Designing a minibinder against the N-terminal domain of a DjlA co-chaperone

A histidine, set where a short loop runs into a helix, was the most distinctive residue of this site, with acidic side chains and a hydrophobic patch for neighbours. The target was a co-chaperone DjlA N-terminal domain-containing protein from Alphaproteobacteria, and the binder was a two-helix minibinder of 64 residues. All structures and binding effects here were computed, not measured, and may be mistaken.

Target sequence: MFEAIRNFFASAEADLRPETDPHVAACTLLVEAALADGIYADCEQDQIRDILTGAFGLSDARVAHVLEQGEELAESAVDHHRFTKVVKACLSRQERIALVEQLWLVALADGEKSPFEDAFIRRIGPLLAVDDRDRIFARTRAEARLRTR

Starting binder sequence: SERREKRRRLRRALMDLKFAHLYIEIAIEELEGVDGEIVKELTELREEVAEIIIKIIEKLKEMQ

Modelled complex:
Amino acid sequence: MFEAIRNFFASAEADLRPETDPHVAACTLLVEAALADGIYADCEQDQIRDILTGAFGLSDARVAHVLEQGEELAESAVDHHRFTKVVKACLSRQERIALVEQLWLVALADGEKSPFEDAFIRRIGPLLAVDDRDRIFARTRAEARLRTR
Amino acid sequence: SERREKRRRLRRALMDLKFAHLYIEIAIEELEGVDGEIVKELTELREEVAEIIIKIIEKLKEMQ
């Protein structure tokens, strides 16, 4: 019993690749939202860092690692499907809705709305099994949060 | 600048192509075990799209 539990934890940690880590998968989607208009600004990176620290509750060392991996995958990975599958498998419905809100926080970080970022988030929502109502409310919440900063 | 605008447009096209690749993968998953010839054709198309995605990624790396 204790041996099986120790082996399970050791195996799970050793076998986690960046593209199967739910924090990295979600971070990659956040970076892709920032890249949707073709520009990855410092304010957007700062917003992602704040999300990883605050909403994800990650330590500074973990934030740096997850952000580095997410940026590499966003620049080099061929497909999005891998990341959306990990997020759907690992995040609850409420966490997926919260991720859509965080996608909007990143997209609106510079104070301007882009049709490319809007299109990206509209495409991602259904792939995360987040319906249109929840996606629209998530955007409204993100806009309200940015006004109080 | 002309270089910054070219990079921006390449990234926009890249994003759309990554979604195209994703939707082809979803279609393959739906038809797996249903129609092997269509799955084979979609797999070939997905590979061609992936090659173009890689070319764009390489161009963007050369421009940084």

The starting design could not be placed on the target with any confidence. Each mutant was made from the best design so far and compared with it.

Introduced into the binder, L22T gave a greatly improved predicted affinity. With leucine at this position on the first helix there had been no reliable binding mode. The threonine hydrogen-bonded to the backbone of target H80, the histidine at the end of the loop, and of its neighbour H81, while resting against target H81 and L127. A small side chain with a hydroxyl probably suited this spot because it could satisfy exposed backbone groups, which leucine cannot do. The edit was kept.

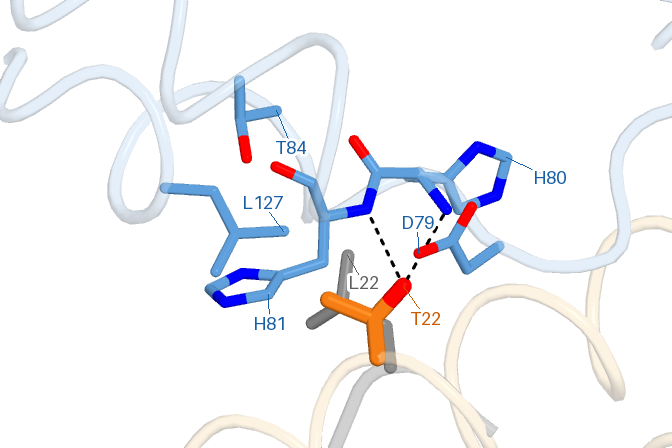
L22T beside target D79, H80, H81 and L127, with the old side chain in gray, the new one in orange and target residues in blue. Only one of the repeated predictions is pictured each time, with dashes for its possible hydrogen bonds; the text follows the consensus of the predictions, so the two can differ.

With F19Y+E29L introduced, the predicted affinity for the target fell sharply. Binder F19 had been nestled among target H80, F120, R123, I124 and L127, and binder E29 had made a hydrogen bond to target H81 and a salt bridge to target K85. The mutant no longer had a dependable position on the target. Pushing a hydroxyl into a largely hydrophobic pocket could have been responsible, as could removing the polar contacts, and the pair did not separate the two. Neither edit was retained.

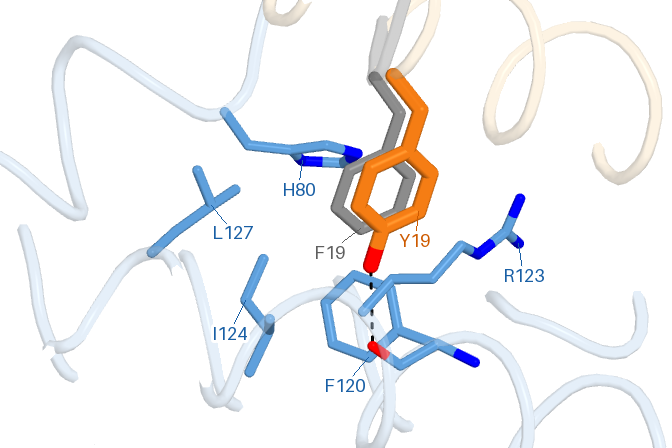
F19Y among target H80, F120, R123, I124 and L127.

Once A50L+I57L was in place, the binder was predicted to hold the target more loosely. Both positions lie on the second helix. Binder A50 had only grazed target V78 and leucine made fuller contact, while either side chain at 57 lay against target S76. On the first helix, binder H21 lost contact with target V78 and gained a hydrogen bond to target D79, which binder E25 no longer touched. The new side chains may have nudged the target loop out of its fit with the first helix. The pair was dropped.

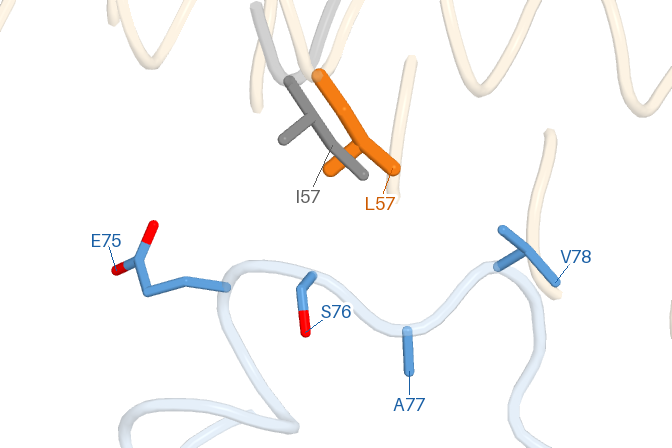
I57L next to target E75, S76, A77 and V78.

In this binder, I53V did not appreciably alter predicted binding. Valine leaned on target V78 as isoleucine had, so the extra carbon seemed dispensable. Contacts of binder E25 with target D79 and of binder I26 with target H81 disappeared at no evident cost. The best design so far kept I53.

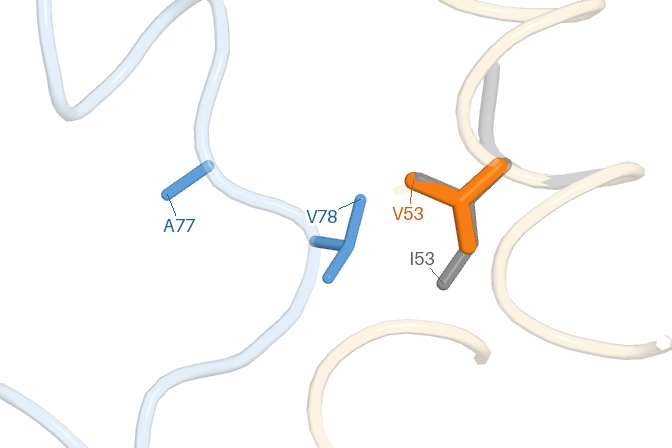
I53V alongside target A77 and V78.

The next mutant modelled was L14K+K61R, and it appeared to enhance binding to the target. Binder L14 had had no consistent partner, whereas lysine reached the backbone of target A74 and E75 and made hydrogen bonds there. These residues close a helix, where free carbonyls tend to welcome a positive charge. Binder K61 had merely brushed target E75, and arginine formed a salt bridge with target E72. Binder M15 also came into contact with target E32. Either edit could have supplied the gain, and both were carried forward.

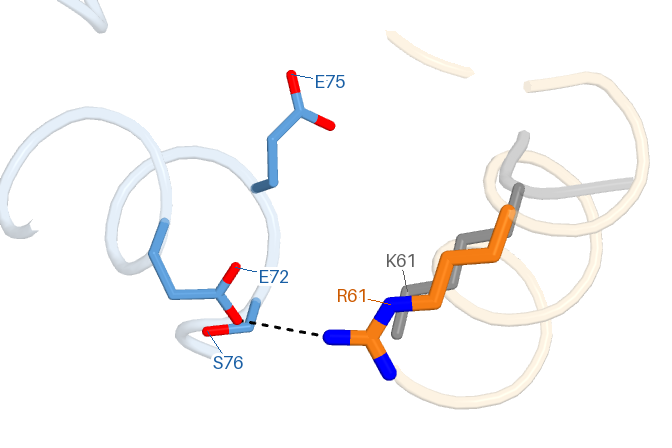
K61R near target E72, E75 and S76.

Following F19T, predicted binding to the target was severely reduced. The phenyl ring had filled the space among target H80, F120, R123, I124 and L127, and with threonine the complex could not be modelled confidently. A short polar side chain presumably left that pocket unfilled, which suggested that the ring was anchoring the binder. F19 stayed.

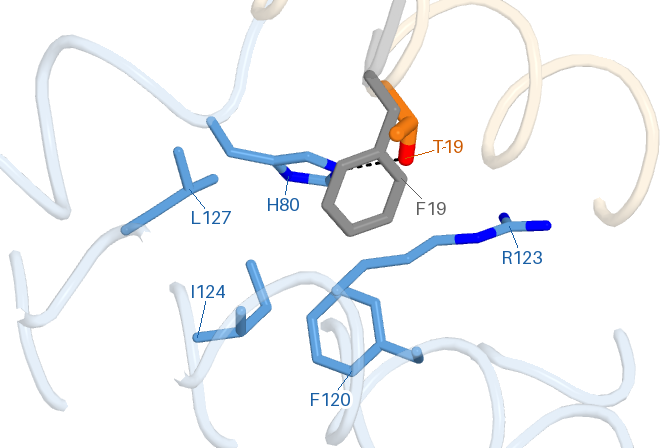
F19T with target H80, F120, R123, I124 and L127.

Introduced into the binder, K18R gave a badly compromised computed affinity. The lysine had formed a salt bridge with target E32 and a hydrogen bond to the backbone of target A74, lying along target V78, D79 and H80. Arginine preserved all of this and added hydrogen bonds to the backbone of target E75 and A77, so the contacts did not explain the loss. Perhaps the broad guanidinium group fitted poorly in a space suited to lysine's compact amine. The edit was discarded.

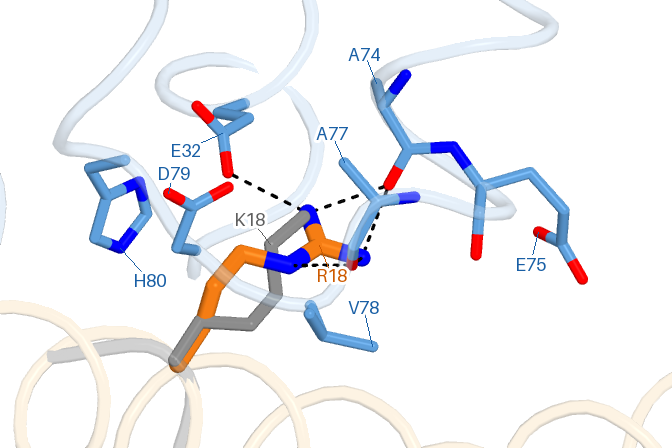
K18R amid target E32, A74, E75 and A77 through H80.

With K6R+R12I introduced, the modelled affinity of the binder for the target rose. Neither lysine nor arginine at position 6 made a lasting contact with the target. At position 12, isoleucine lay against target D37 and F116, just as arginine had. A compact hydrophobic side chain may have been a better partner for that aromatic ring, but the contacts were unchanged and neither edit was tested alone. Both joined the best design so far.

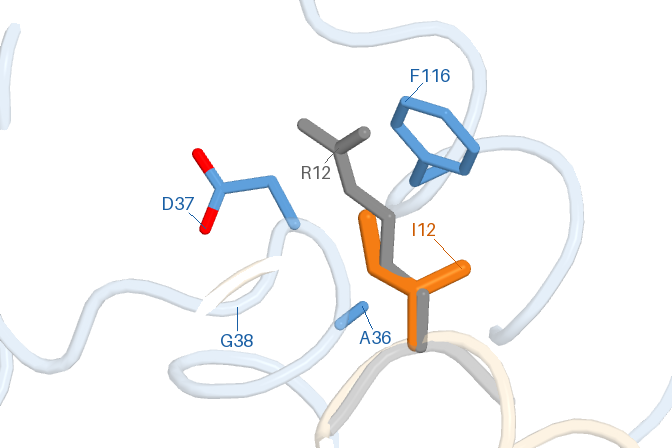
R12I beside target A36, D37, G38 and F116.

Once it carried F19M, the binder was expected to bind the target far more loosely. Methionine still reached target H80, F120, R123 and I124, but it missed target L127, which phenylalanine had touched. Hydrophobic character alone was apparently insufficient, and the pocket seemed to need the breadth and rigidity of the ring. The mutant was set aside.

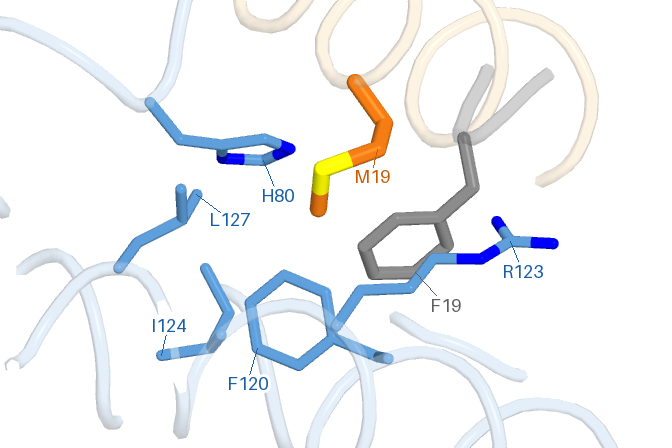
F19M shown with target H80, F120, R123, I124 and L127.

In this binder, R8P+T22S reduced predicted binding. Binder R8 had stretched across target G38 and I39, and proline reached only the glycine. Serine at 22 retained threonine's hydrogen bonds to the backbone of target H80 and H81. Meanwhile binder M15 exchanged target E32 for A36, and binder Y23 met target L127. Proline could have disturbed the first helix, or the loss of threonine's methyl could have loosened the fit, and the blame could not be assigned. Both edits were left behind.

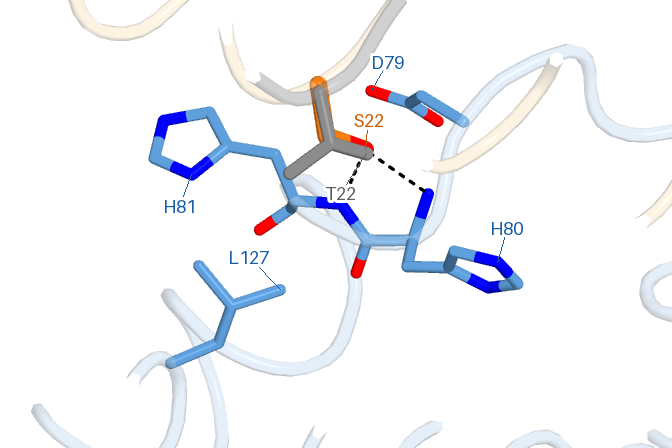
T22S next to target D79, H80, H81 and L127.

F19Y was then modelled on its own, and it appeared to impair binding greatly. Tyrosine stayed against target H80, F120 and R123 and hydrogen-bonded to the backbone of F120, but it lost phenylalanine's contacts with target I124 and L127. Binder T22 and Y23 now touched that leucine, and binder K18 lost a hydrogen bond to the backbone of target A77. The hydroxyl likely kept the ring from seating against the aliphatic part of the pocket. This edit alone might have accounted for the F19Y+E29L result, and it was not kept.

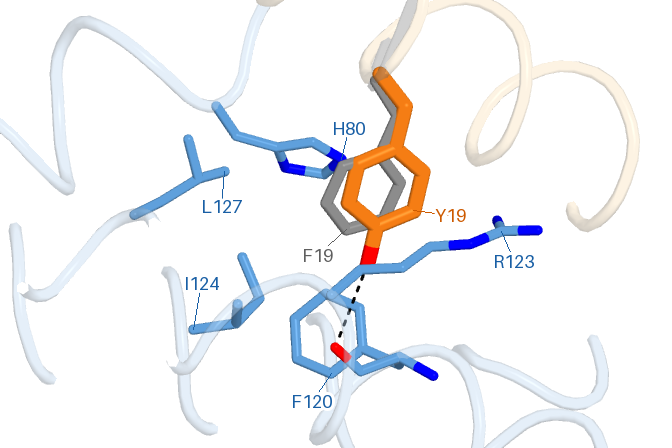
F19Y in the company of target H80, F120, R123, I124 and L127.

Following I53W, computed binding to the target was much reduced. Isoleucine had touched only target V78, while tryptophan spread over target S76, A77 and V78. Binder H21 gained a hydrogen bond to target D79, but binder R8, R11 and I26 lost their contacts with target G38, L35 and H81, respectively. Since the smaller valine had been tolerated here, the likely trouble was bulk, with the indole levering the first helix out of position. I53 remained.

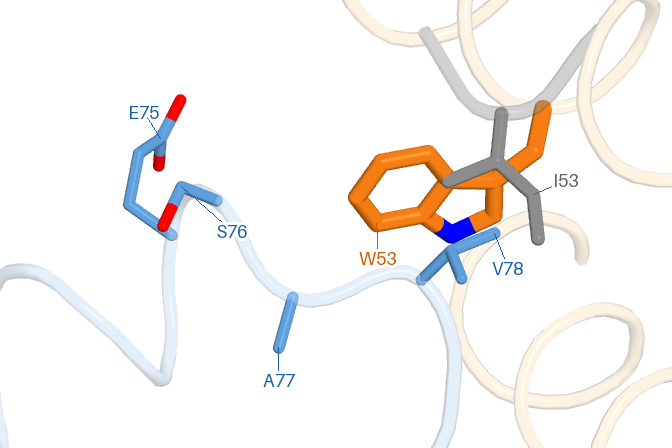
I53W alongside target E75, S76, A77 and V78.

Introduced into the binder, H21Y gave a weaker predicted affinity. Tyrosine covered target V78 and D79 as histidine had, but binder A50 lost touch with that valine. The larger ring may have crowded the place where both binder helices met the target loop. The histidine was retained.

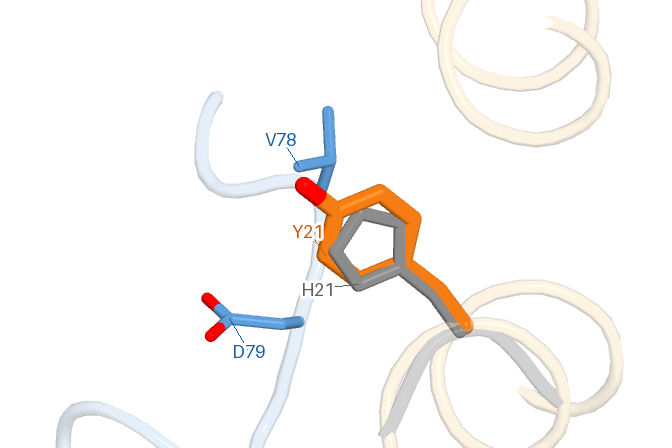
H21Y beside target V78 and D79.

With I26H introduced, the predicted affinity fell steeply. Isoleucine had rested on target H81, and histidine kept that contact and added a hydrogen bond. Binder T22 and Y23 picked up target L127, while binder E25 parted from target D79 and binder E29 lost its salt bridge to target K85. Accommodating the polar ring may have shifted this end of the helix, although the contacts hardly accounted for so large a drop. The edit went no further.

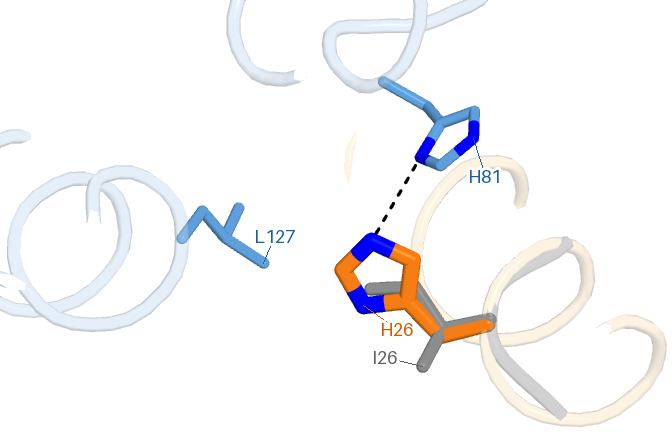
I26H near target H81 and L127.

Once I54A+I57R was made, the binder held the target more loosely in the prediction. Binder I54 had made a glancing contact with target V78, which alanine did not sustain. Arginine at 57 lay against target S76, like the isoleucine before it, and found no salt bridge. Binder M15 gained a contact with target L35. Removing hydrophobic side chains from the second helix may have weakened its support of the interface, though neither edit could be singled out. Both isoleucines stayed.

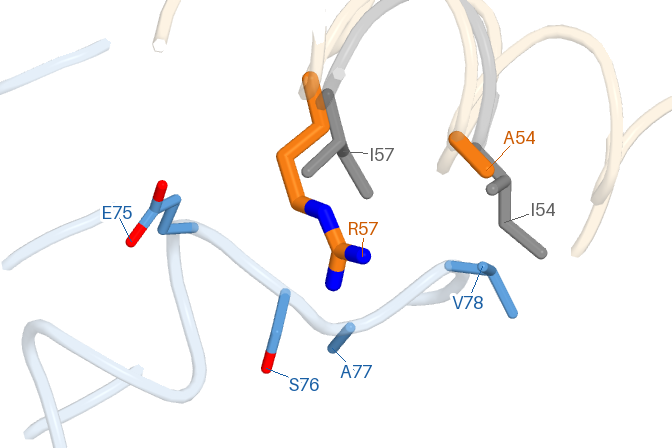
I54A+I57R with target E75, S76, A77 and V78.

In this binder, E25T boosted predicted binding. The glutamate had touched target D79 and H81, which put its negative charge close to that of the aspartate. Threonine touched only the histidine, and relief of the repulsion was the likeliest source of the gain. The improvement came even though binder K18 lost its hydrogen bond to the backbone of target A77, binder I26 left target H81, and binder E29 lost its salt bridge to target K85. This mutant became the best design so far.

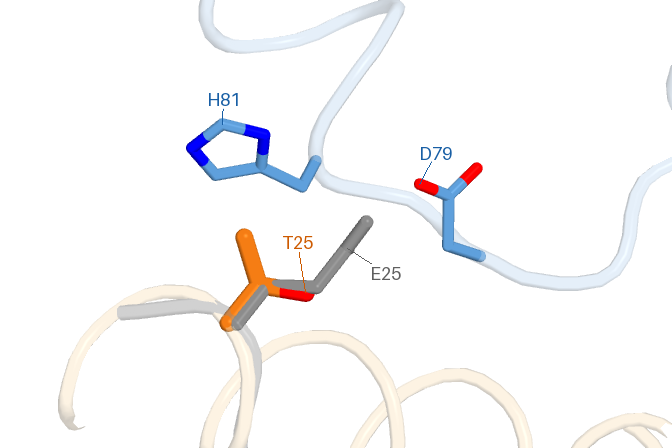
E25T next to target D79 and H81.

When K18H was modelled, it appeared to impair binding to the target severely. Histidine remained against target V78 and H80 and hydrogen-bonded to the backbone of target A77. However, it gave up lysine's salt bridge to target E32, its hydrogen bond to the backbone of A74 and its contact with D79. Binder T22 gained target L127, and binder A50 lost target V78. Short and mostly uncharged, histidine probably could not engage the glutamate. Together with K18R, this suggested that the position needed both the charge and the shape of lysine, which was kept.

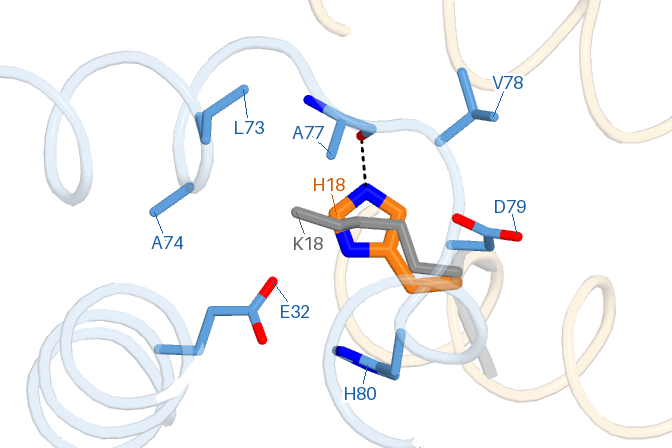
K18H among target E32, A74, A77, V78, D79 and H80.

The best design overall was therefore K6R+R12I+L14K+L22T+E25T+K61R. It was predicted to bind far better than the starting design, and its interface was modelled with confidence.

Final binder sequence: SERRERRRRLRIAKMDLKFAHTYITIAIEELEGVDGEIVKELTELREEVAEIIIKIIEKLREMQ

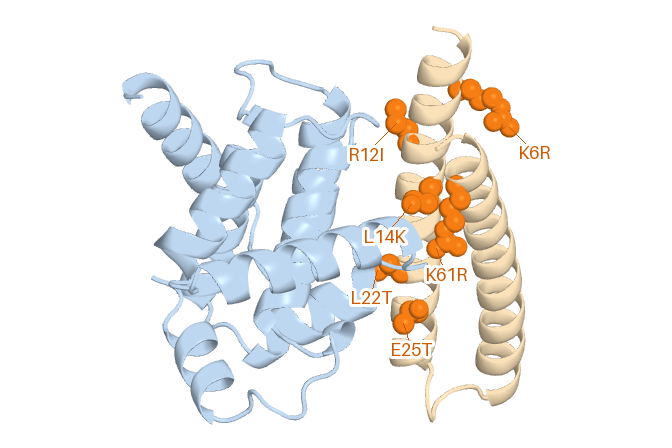
The whole final complex, with the target in pale blue, the binder in pale orange and the side chains that differ from the start as orange spheres.

The predictions favored a binder whose first helix carried the interface through positions 18, 19 and 22. Position 19 needed phenylalanine in the pocket formed by target H80, F120, R123, I124 and L127. Position 18 needed lysine, reaching target E32 and the backbone of A74. Position 22 did best with threonine, whose hydroxyl met the backbone of target H80 and H81. Nearby, a small neutral side chain at 25 was preferred to an acid facing target D79.

Around that core, the favored design offered positive side chains to the acidic end of a target helix. In the final complex, binder K14 hydrogen-bonded to the backbone of target E75, and binder R61 paired with that same glutamate instead of E72. Binder I12 lay against target F116, although the evidence for positions 12, 14 and 61 came only from paired edits. Binder M15 against target F120 and the salt bridge from binder D16 to target R123 were present but never tested. The second helix covered target S76 and V78 with alanine at 50 and isoleucines at 53, 54 and 57, and valine served about as well at 53.

The predictions argued against replacing binder F19 or K18, even with close relatives, and against a larger ring at 21, histidine at 26 or tryptophan at 53. Several mutants that gained hydrogen bonds fared much worse, so this target appeared to reward a close match of size and charge more than added contacts.